# Fitting a minibinder to the loops of a DUF4156 protein

How does a small helical protein hold on to a surface made largely of loops, where oily and aromatic side chains lie beside charged groups and open backbone? It has to cover the greasy parts without stranding polar atoms that would otherwise be in water. That is the problem this site on a DUF4156 domain-containing protein from Burkholderiales poses for a 75-residue minibinder.

The target sequence: MNKYTAFTCLSAVLLCGCANSFLKPAAGSERVLLMKSNQVTHCQSLGKVNVNVITKVGIYNRDADAVEANLLQLGQNNAVELGGDTLVKDVTPEFGKQIYAVYKCKR

The starting binder: GPSHFSEEEKEEIRRDTREIFRENANNKEMLLQVVHEIAEPFGPGHARAFAEVMRLIRAGDIDAAAEAIIEIILQ

Computed backbone of the complex, before any changes:
């Protein structure tokens, strides 16, 4: 099972190399971490960001995992703009919307 | 093949699709991501049609992109 999964993952890496990422990561966004509120008690708060994504078009409903991944990427991009390095999920108003609290934890 | 949507369902799809595209006209990356996802179950036989939708989005012709994807969905 695991070695076949690893071989399949190598093939998936080639497919991922052809997969398009239309929500472009901002420079540095890859280093923005998602943490829990108890992990940021010593960090500087930089405020909150609201992000939204499309959840359906006509009869097409997006996968929840795709929606969640897009919300996180948008949060990370916004965090970089604020000079932050850490996100904490705050309020989730509804499916397809997320509020993140942004922190600077690294000096 | 032939559409199996009622005329009321077709009009709802048109209205909803146009609204979503207009609401996201300034978010081309989000529109491209969603069109890419919609295209996946259609398979390679529709690749040129979906490529035209994406071209229209990149060109900023969001109303035309909405009409083009509606045509694919309702075919």
């Amino acid at each position: 099972m695991n070695k076949y999964t690893a071989f399949t993952c190598l093939s998936a890496v080639l497919l991922c190399g052809c997969a398009n990422s239309f929500l472009k990561p901002a420079a540095g966004s890859e280093r923005v971490l998602l943490m829990k509120s108890n992990q940021v008690t010593h960090c500087q708060s930089l405020g909150k960001v609201n992000v939204n994504v499309i959840t359906k078009v006509g009869i097409y409903n997006r996968d929840a995992d795709a929606v969640e991944a897009n919300l996180l990427q948008l949060g990370q991009n916004n965090a970089v703009e604020l000079g932050g390095d850490t996100l904490v999920k705050d309020v989730t108003p509804e499916f397809g919307k997320q509020i993140y609290a942004v922190y600077k934890c690294k000096r | 093949g032939p559409s199996h949507f009622s005329e009321e369902e077709k009009e709802e799809i048109r209205r909803d699709t146009r609204e979503i595209f207009r609401e996201n006209a300034n978010n081309k990356e989000m529109l491209l991501q969603v069109v890419h996802e919609i295209a996946e179950p259609f398979g390679p036989g529709h690749a040129r049609a979906f490529a035209e939708v994406m071209r229209l989005i990149r060109a900023g012709d969001i109303d035309a992109a909405a009409e083009a994807i509606i045509e694919i969905i309702l075919q």

Every structure and every effect on binding described here is computed, not measured. Each variant is built from the baseline, meaning the best design so far, and compared with it. Edits are always to the binder.

1. In the starting binder, Asn24 on helix 1 rests against target Ile54, while Glu37 on helix 2 lies against target Tyr60, hydrogen-bonds to it and forms a salt bridge with target Arg62. Do Asn24→Phe and Glu37→Arg make the association less stable? Yes, it is predicted to be far less stable, and no reliable bound structure emerges. Putting a positive charge next to Arg62 is a plausible cause, though the two edits cannot be separated here.

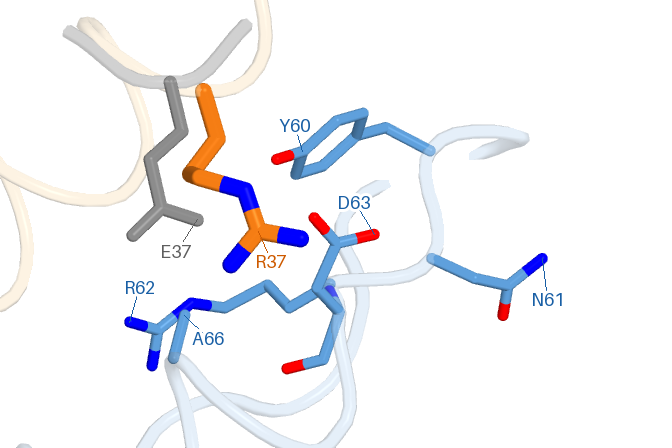
Glu37→Arg overlaid on the baseline pose near target Tyr60, Arg62 and Asp63, with the old side chain in gray, the new one in orange and target residues in blue. Each close-up shows one of several predicted models, with close polar atoms joined by dashes; some don't hold up in repeat predictions, and the text doesn't count them.

2. Binder Leu31 only grazes target Ile54, whereas Val34, a turn along helix 2, sits against target Ile54 and Arg62. Would Leu31→Arg with Val34→Met hurt the binder's grip? Yes, predicted binding weakens sharply, and the binder's placement becomes uncertain. Methionine may be too long for the space valine fills, but the added charge could also contribute.

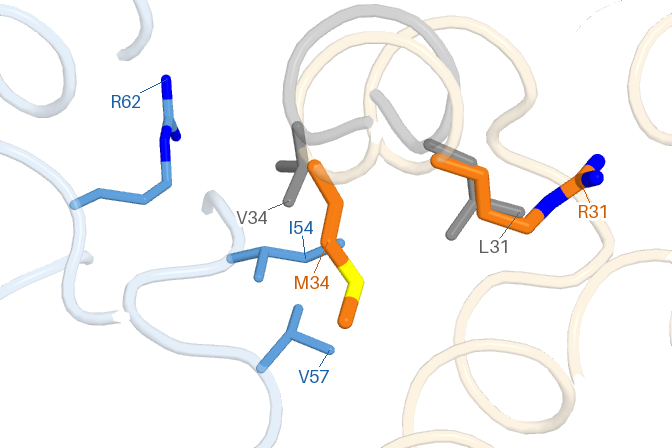
Val34→Met and Leu31→Arg overlaid on the baseline pose, with target Ile54, Val57 and Arg62.

3. Any binding penalty from Asn24→Leu and Val34→Trp? Both original residues touch target Ile54, and the valine also meets target Arg62. The prediction is a heavy penalty, with no trustworthy complex to inspect. Tryptophan's double ring is much larger than valine, so crowding is a reasonable guess, although the loss of Asn24 may matter too.

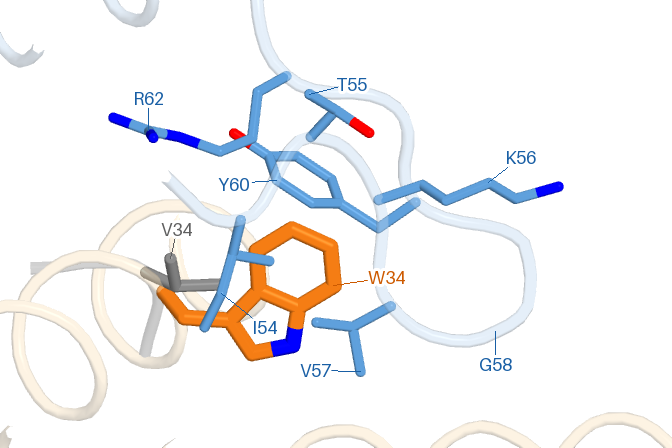
Val34→Trp superimposed on the baseline pose among target Ile54, Val57, Tyr60 and Arg62.

4. Binder His36, on helix 2, leans on the ring of target Phe22. Does His36→Leu make the association less stable? Yes, the modelled association is less stable. Leucine still reaches Phe22, so a lost contact does not explain the result. Perhaps histidine's flat ring suits an aromatic neighbor better than a branched chain does.

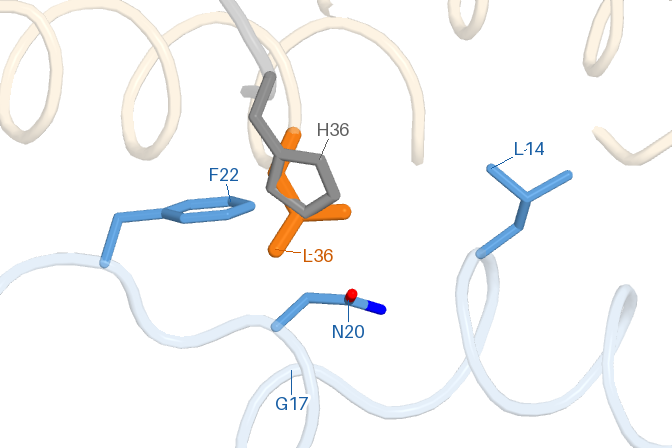
His36→Leu beside target Asn20 and Phe22.

5. Phe5, in the binder's opening loop, contacts target Ile59, and Ile20 on helix 1 contacts target Ile54. Would Phe5→Trp and Ile20→Trp hurt the grip? Yes, binding is expected to be much weaker, and no convincing docked arrangement is found. Both positions stay hydrophobic, which suggests a problem of size or shape at one or both.

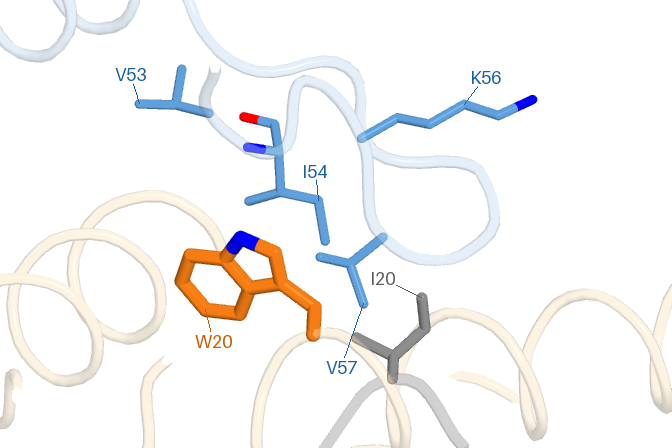
Ile20→Trp with target Val53, Ile54, Lys56 and Val57.

6. On helix 2, Met30 reaches target Leu23, Val53 and Ile54, and Leu32 meets target Phe22. Any penalty from Met30→Val and Leu32→Ile? Yes, a penalty is predicted. Val30 keeps Leu23 and Ile54 but loses Val53, and Ile32 has no lasting contact. Elsewhere, binder His36 and Met54 come away from Phe22, and binder Val34 from Ile54. New contacts from binder Ile20 to target Val57, and from binder Asn27 to target Ser21 and Phe22, apparently do not make up for the disturbed packing.

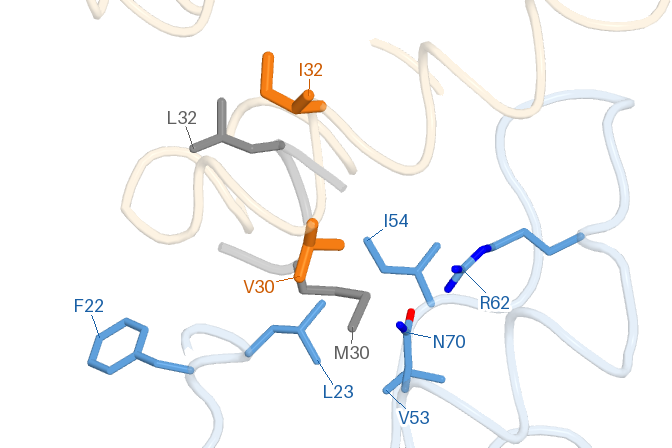
Met30→Val and Leu32→Ile near target Phe22, Leu23, Val53 and Ile54.

7. Does Leu31→Glu, at the helix 2 position that just brushes target Ile54, make the association less stable? No, computed stability is about the same. The glutamate makes no consistent contact with the target, so its charge can probably stay in water. The edit is not kept, and the starting design remains the baseline.

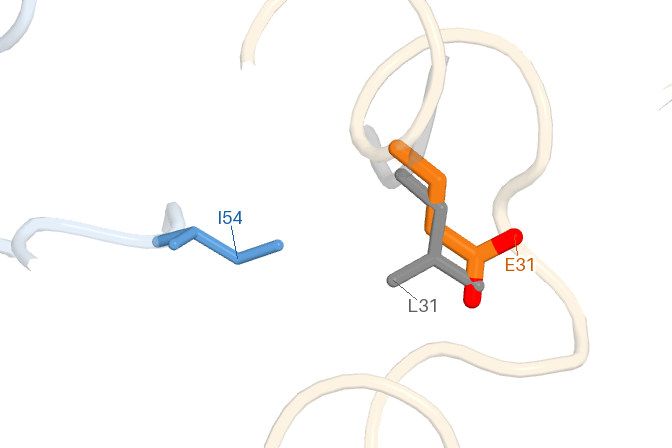
Leu31→Glu shown with target Ile54.

8. Ile13 on helix 1 sits against target Ile59, and binder Glu37 pairs with target Tyr60 and Arg62. Would Ile13→Leu and Glu37→Lys hurt the grip? Yes, predicted binding falls steeply, leaving no dependable bound structure. The leucine is a mild change chemically, so suspicion falls on the lysine, which replaces a salt bridge with two like charges.

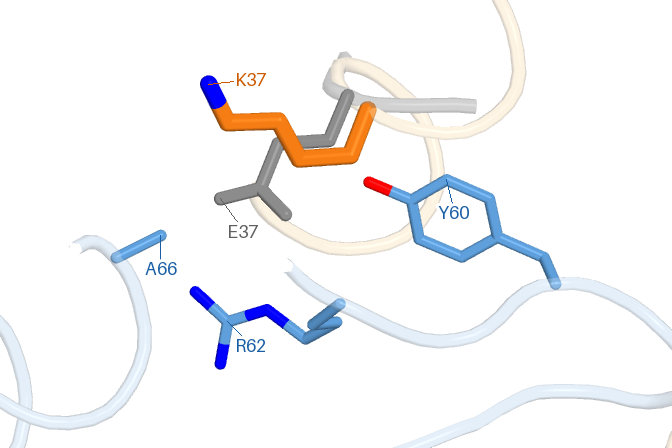
Glu37→Lys overlaid on the baseline pose, with target Tyr60, Arg62 and Ala66.

9. Any binding penalty from Ile20→Phe alone, where helix 1 meets target Ile54? Yes, a large one is predicted, and the binder can no longer be placed with confidence. This time a single edit is responsible. Together with the earlier tryptophan variant, it suggests that position 20 accommodates a branched aliphatic side chain much better than an aromatic ring.

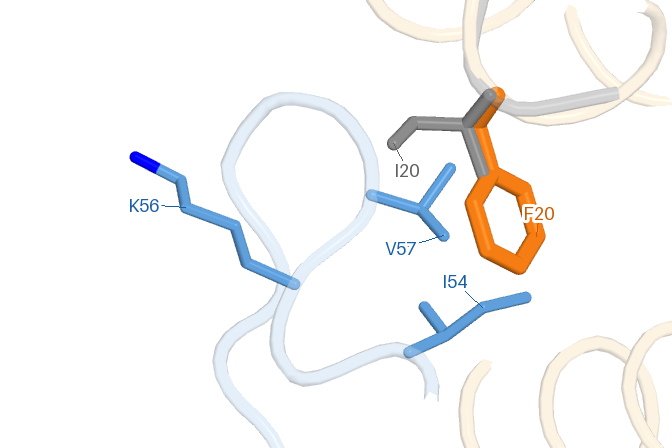
Ile20→Phe superimposed on the baseline pose beside target Ile54, Lys56 and Val57.

10. Binder Asn24 lies against target Ile54, which binder Leu31 only skims. Do Asn24→Leu and Leu31→Met make the association less stable? Yes, far less stable in the prediction, with no clear binding arrangement. Since position 31 tolerates glutamate, the edit at 24 is the likelier cause, but there are no contacts to show why.

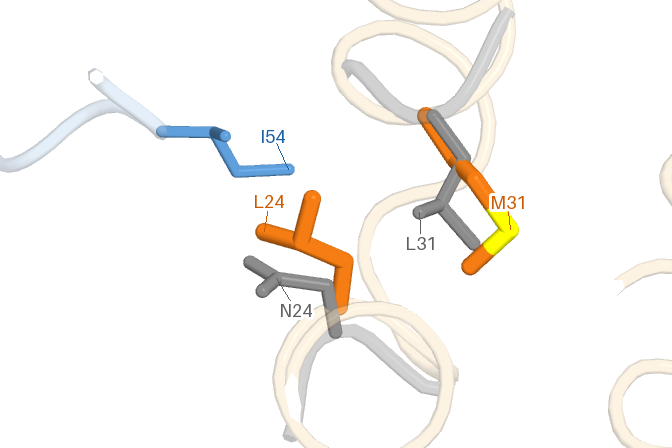
Asn24→Leu and Leu31→Met overlaid on the baseline pose around target Ile54.

11. Would Glu37→Tyr by itself hurt the grip, given the glutamate's links to target Tyr60 and Arg62? Yes, modelled binding is far weaker, and the complex has no well-defined structure. Tyrosine can pack and hydrogen-bond, but it offers no negative charge to the arginine. That loss, perhaps along with the extra bulk, is the likely reason.

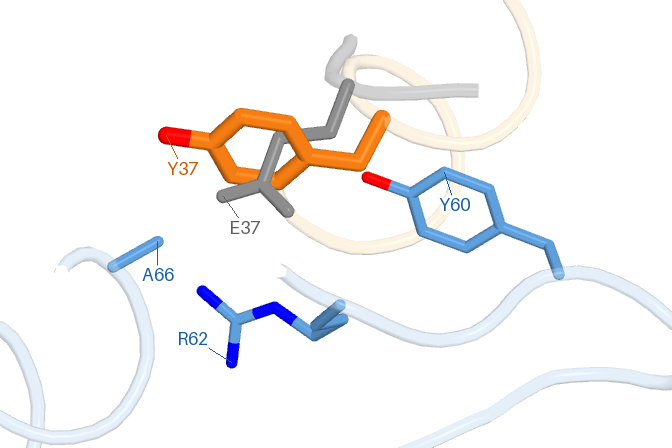
Glu37→Tyr laid over the baseline pose near target Tyr60, Arg62 and Ala66.

12. On helix 1, Asp16 lightly brushes target Gly58, and Thr17 rests on target Val57. Any penalty from Asp16→Glu and Thr17→Ile? None; the prediction is a bonus, and both edits enter the baseline. Ile17 covers Val57 and Gly58, while Glu16 only skims target Lys56 and Gly58. Trading a hydroxyl for more hydrocarbon beside a valine plausibly helps, though neither edit is tested alone.

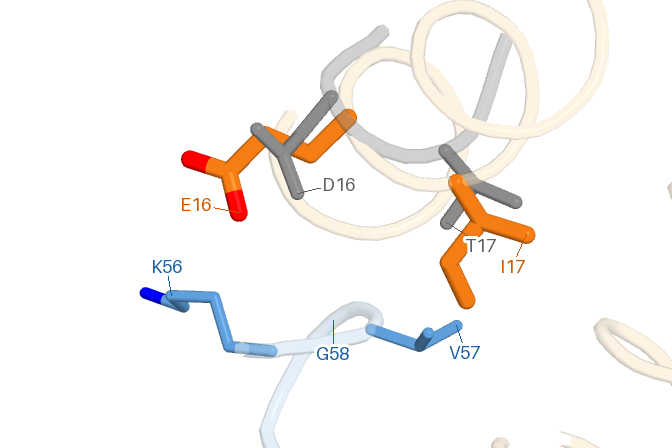
Thr17→Ile and Asp16→Glu with target Lys56, Val57 and Gly58.

13. Binder Ile17 now lies on target Val57 and Gly58, and Phe42 on helix 2 touches target Tyr60. Do Ile17→Ser and Phe42→Ile make the association less stable? Yes, computed stability drops, so neither is kept. Ser17 scarcely reaches its two neighbors, while Ile42 still meets Tyr60. Binder Ile73 shifts from target Ile59 to Val57, and binder Val34 loses Val57. This fits a preference for hydrophobic bulk at 17, although removing the ring at 42 may also cost something.

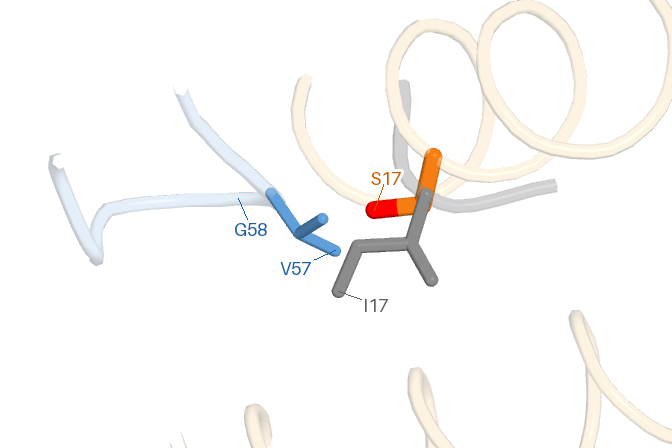
Ile17→Ser beside target Val57 and Gly58.

14. Glu29 on helix 2 lies along target Phe22 and Leu23 and hydrogen-bonds to the backbone of target Lys24. Binder Val34, in this baseline, nestles among target Ile54, Val57 and Arg62. Would Glu29→Met and Val34→Phe hurt the grip? Yes, binding is predicted to weaken greatly, with no credible bound arrangement. Methionine cannot reproduce glutamate's hydrogen bonding, and a larger residue at 34 again accompanies a steep fall, so either edit could be responsible.

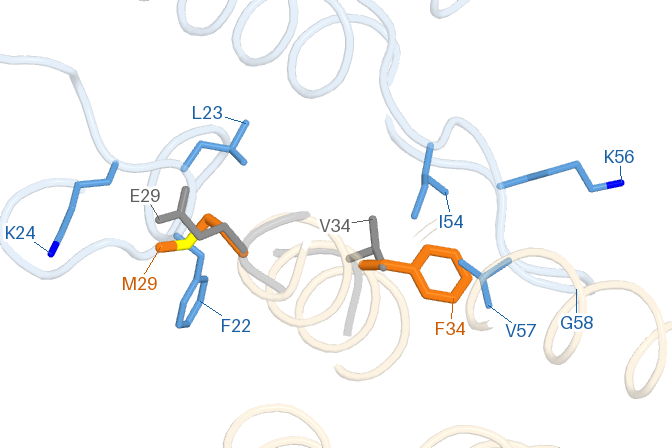
Val34→Phe and Glu29→Met overlaid on the baseline pose, with target Phe22, Leu23, Lys24, Ile54 and Val57.

15. Binder Glu16 makes only glancing contact with target Lys56 and Gly58, and Pro41 on helix 2 has no regular target partner. Any penalty from Glu16→Asp and Pro41→Lys? None; predicted binding improves, and this variant becomes the baseline. The restored Asp16 has no stable contact and binder Ile73 loses target Ile59, but Lys41 now lies against target Tyr60. Lysine's long chain can cover the ring and bring a positive charge near target Asp63, and removing proline may also help the helix. That makes it the likelier source of the gain.

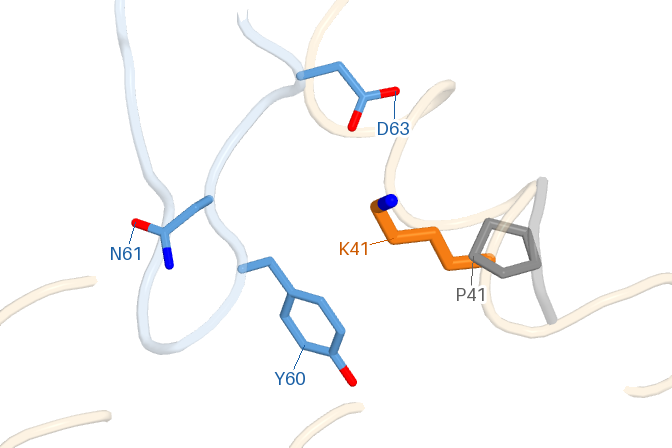
Pro41→Lys near target Tyr60, Asn61 and Asp63.

16. Binder Asn24 still touches target Ile54, while binder Glu29 runs along target Phe22, Leu23 and Lys24 and bonds to the Lys24 backbone. Do Asn24→Phe and Glu29→Leu make the association less stable? Yes, it is predicted to be less stable, and the baseline stands. Phe24 spreads over target Asn52, Val53 and Ile54, and Leu29 keeps all three neighbors but not the hydrogen bond. The missing bond may outweigh the wider packing, though the phenylalanine could carry its own cost.

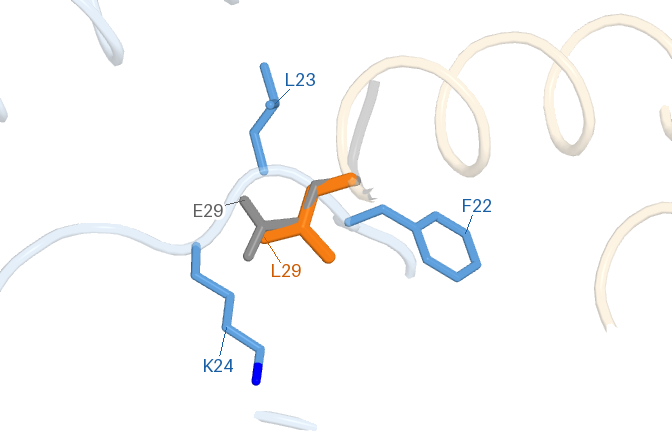
Glu29→Leu alongside target Phe22, Leu23 and Lys24.

17. Ile38 on helix 2 contacts target Val57 and Tyr60. Would Ile38→Met hurt the grip? No, it is predicted to improve it, and the edit joins the baseline. Met38 touches the same two residues. Binder Ile73 regains target Ile59 while leaving Tyr60, and binder Val34 loses Val57. These shifts do not clearly explain the gain; the flexible, unbranched methionine may simply settle more comfortably against the loop.

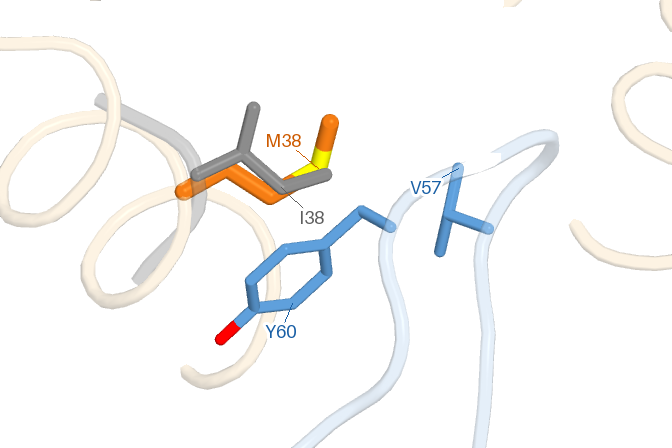
Ile38→Met with target Val57 and Tyr60.

18. Binder Met30 now rests on target Val53 and Ile54, and binder Glu37 keeps its hydrogen bond to target Tyr60 and salt bridge to target Arg62. Any penalty from Met30→Asp and Glu37→Trp? Yes, a severe one is computed. Asp30 retains both neighbors and adds a hydrogen bond to the Ile54 backbone. Trp37 lies across target Tyr60, Asn61 and Arg62 but makes neither of glutamate's polar links. Binder Lys41 also loses its salt bridge to target Asp63, binder Ile73 moves from target Ile59 to Tyr60, and binder Val34 regains target Val57. The lost charge pairs probably matter, as may placing aspartate against oily side chains.

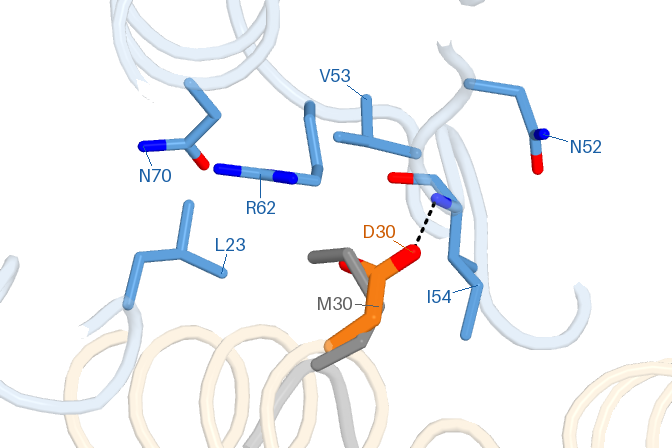
Met30→Asp among target Leu23, Val53, Ile54 and Arg62.

The best design overall is variant 17, which differs from the start by Thr17→Ile, Ile38→Met and Pro41→Lys. It is predicted to bind far better than the starting binder, and its interface is modelled with confidence.

Its sequence: GPSHFSEEEKEEIRRDIREIFRENANNKEMLLQVVHEMAEKFGPGHARAFAEVMRLIRAGDIDAAAEAIIEIILQ

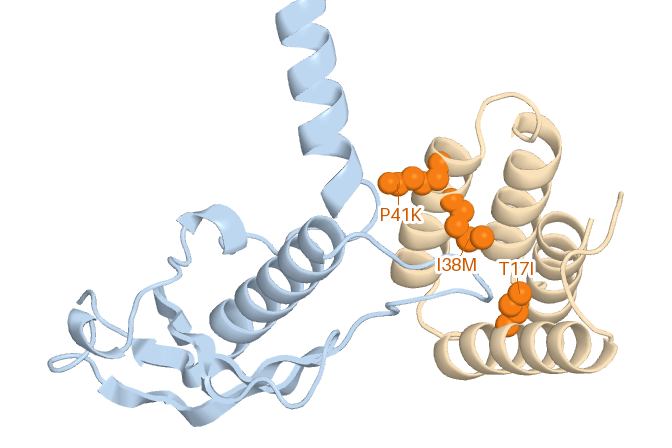
The whole final complex, with the target in pale blue, the binder in pale orange and the side chains that differ from the start as orange spheres.

What does this target want from a binder? The predictions favor closely fitted hydrophobic cover for the target loop from Ile54 to Tyr60. Binder Ile20, Met30 and Val34 gather around target Ile54, joined by Asn24. Binder Ile17 and Met38 cover target Val57, and binder Phe5, Ile13 and Ile73 meet target Ile59. At a second patch, binder Leu32, His36 and Met54 surround target Phe22, with histidine preferred over leucine at 36.

They also favor specific polar partners along helix 2. Glutamate at 37 serves both target Tyr60 and Arg62, and every variant replacing it fares far worse. Lysine at 41 touches Tyr60 and pairs with target Asp63. Binder Glu29 bonds to the backbone of target Lys24, and binder Gln33, which is never edited, bonds to the backbone of target Cys18, Ala19, Ser21 and Phe22.

The predictions argue against an aromatic ring at binder position 20 and against positive or aromatic residues at 37. Less certainly, since the evidence comes from paired edits, they discourage enlarging Val34, shortening Met30, putting serine at 17, or making Asn24 or Glu29 hydrophobic. The designs they favor match each oily side chain to the space available while keeping the salt bridges and backbone hydrogen bonds intact.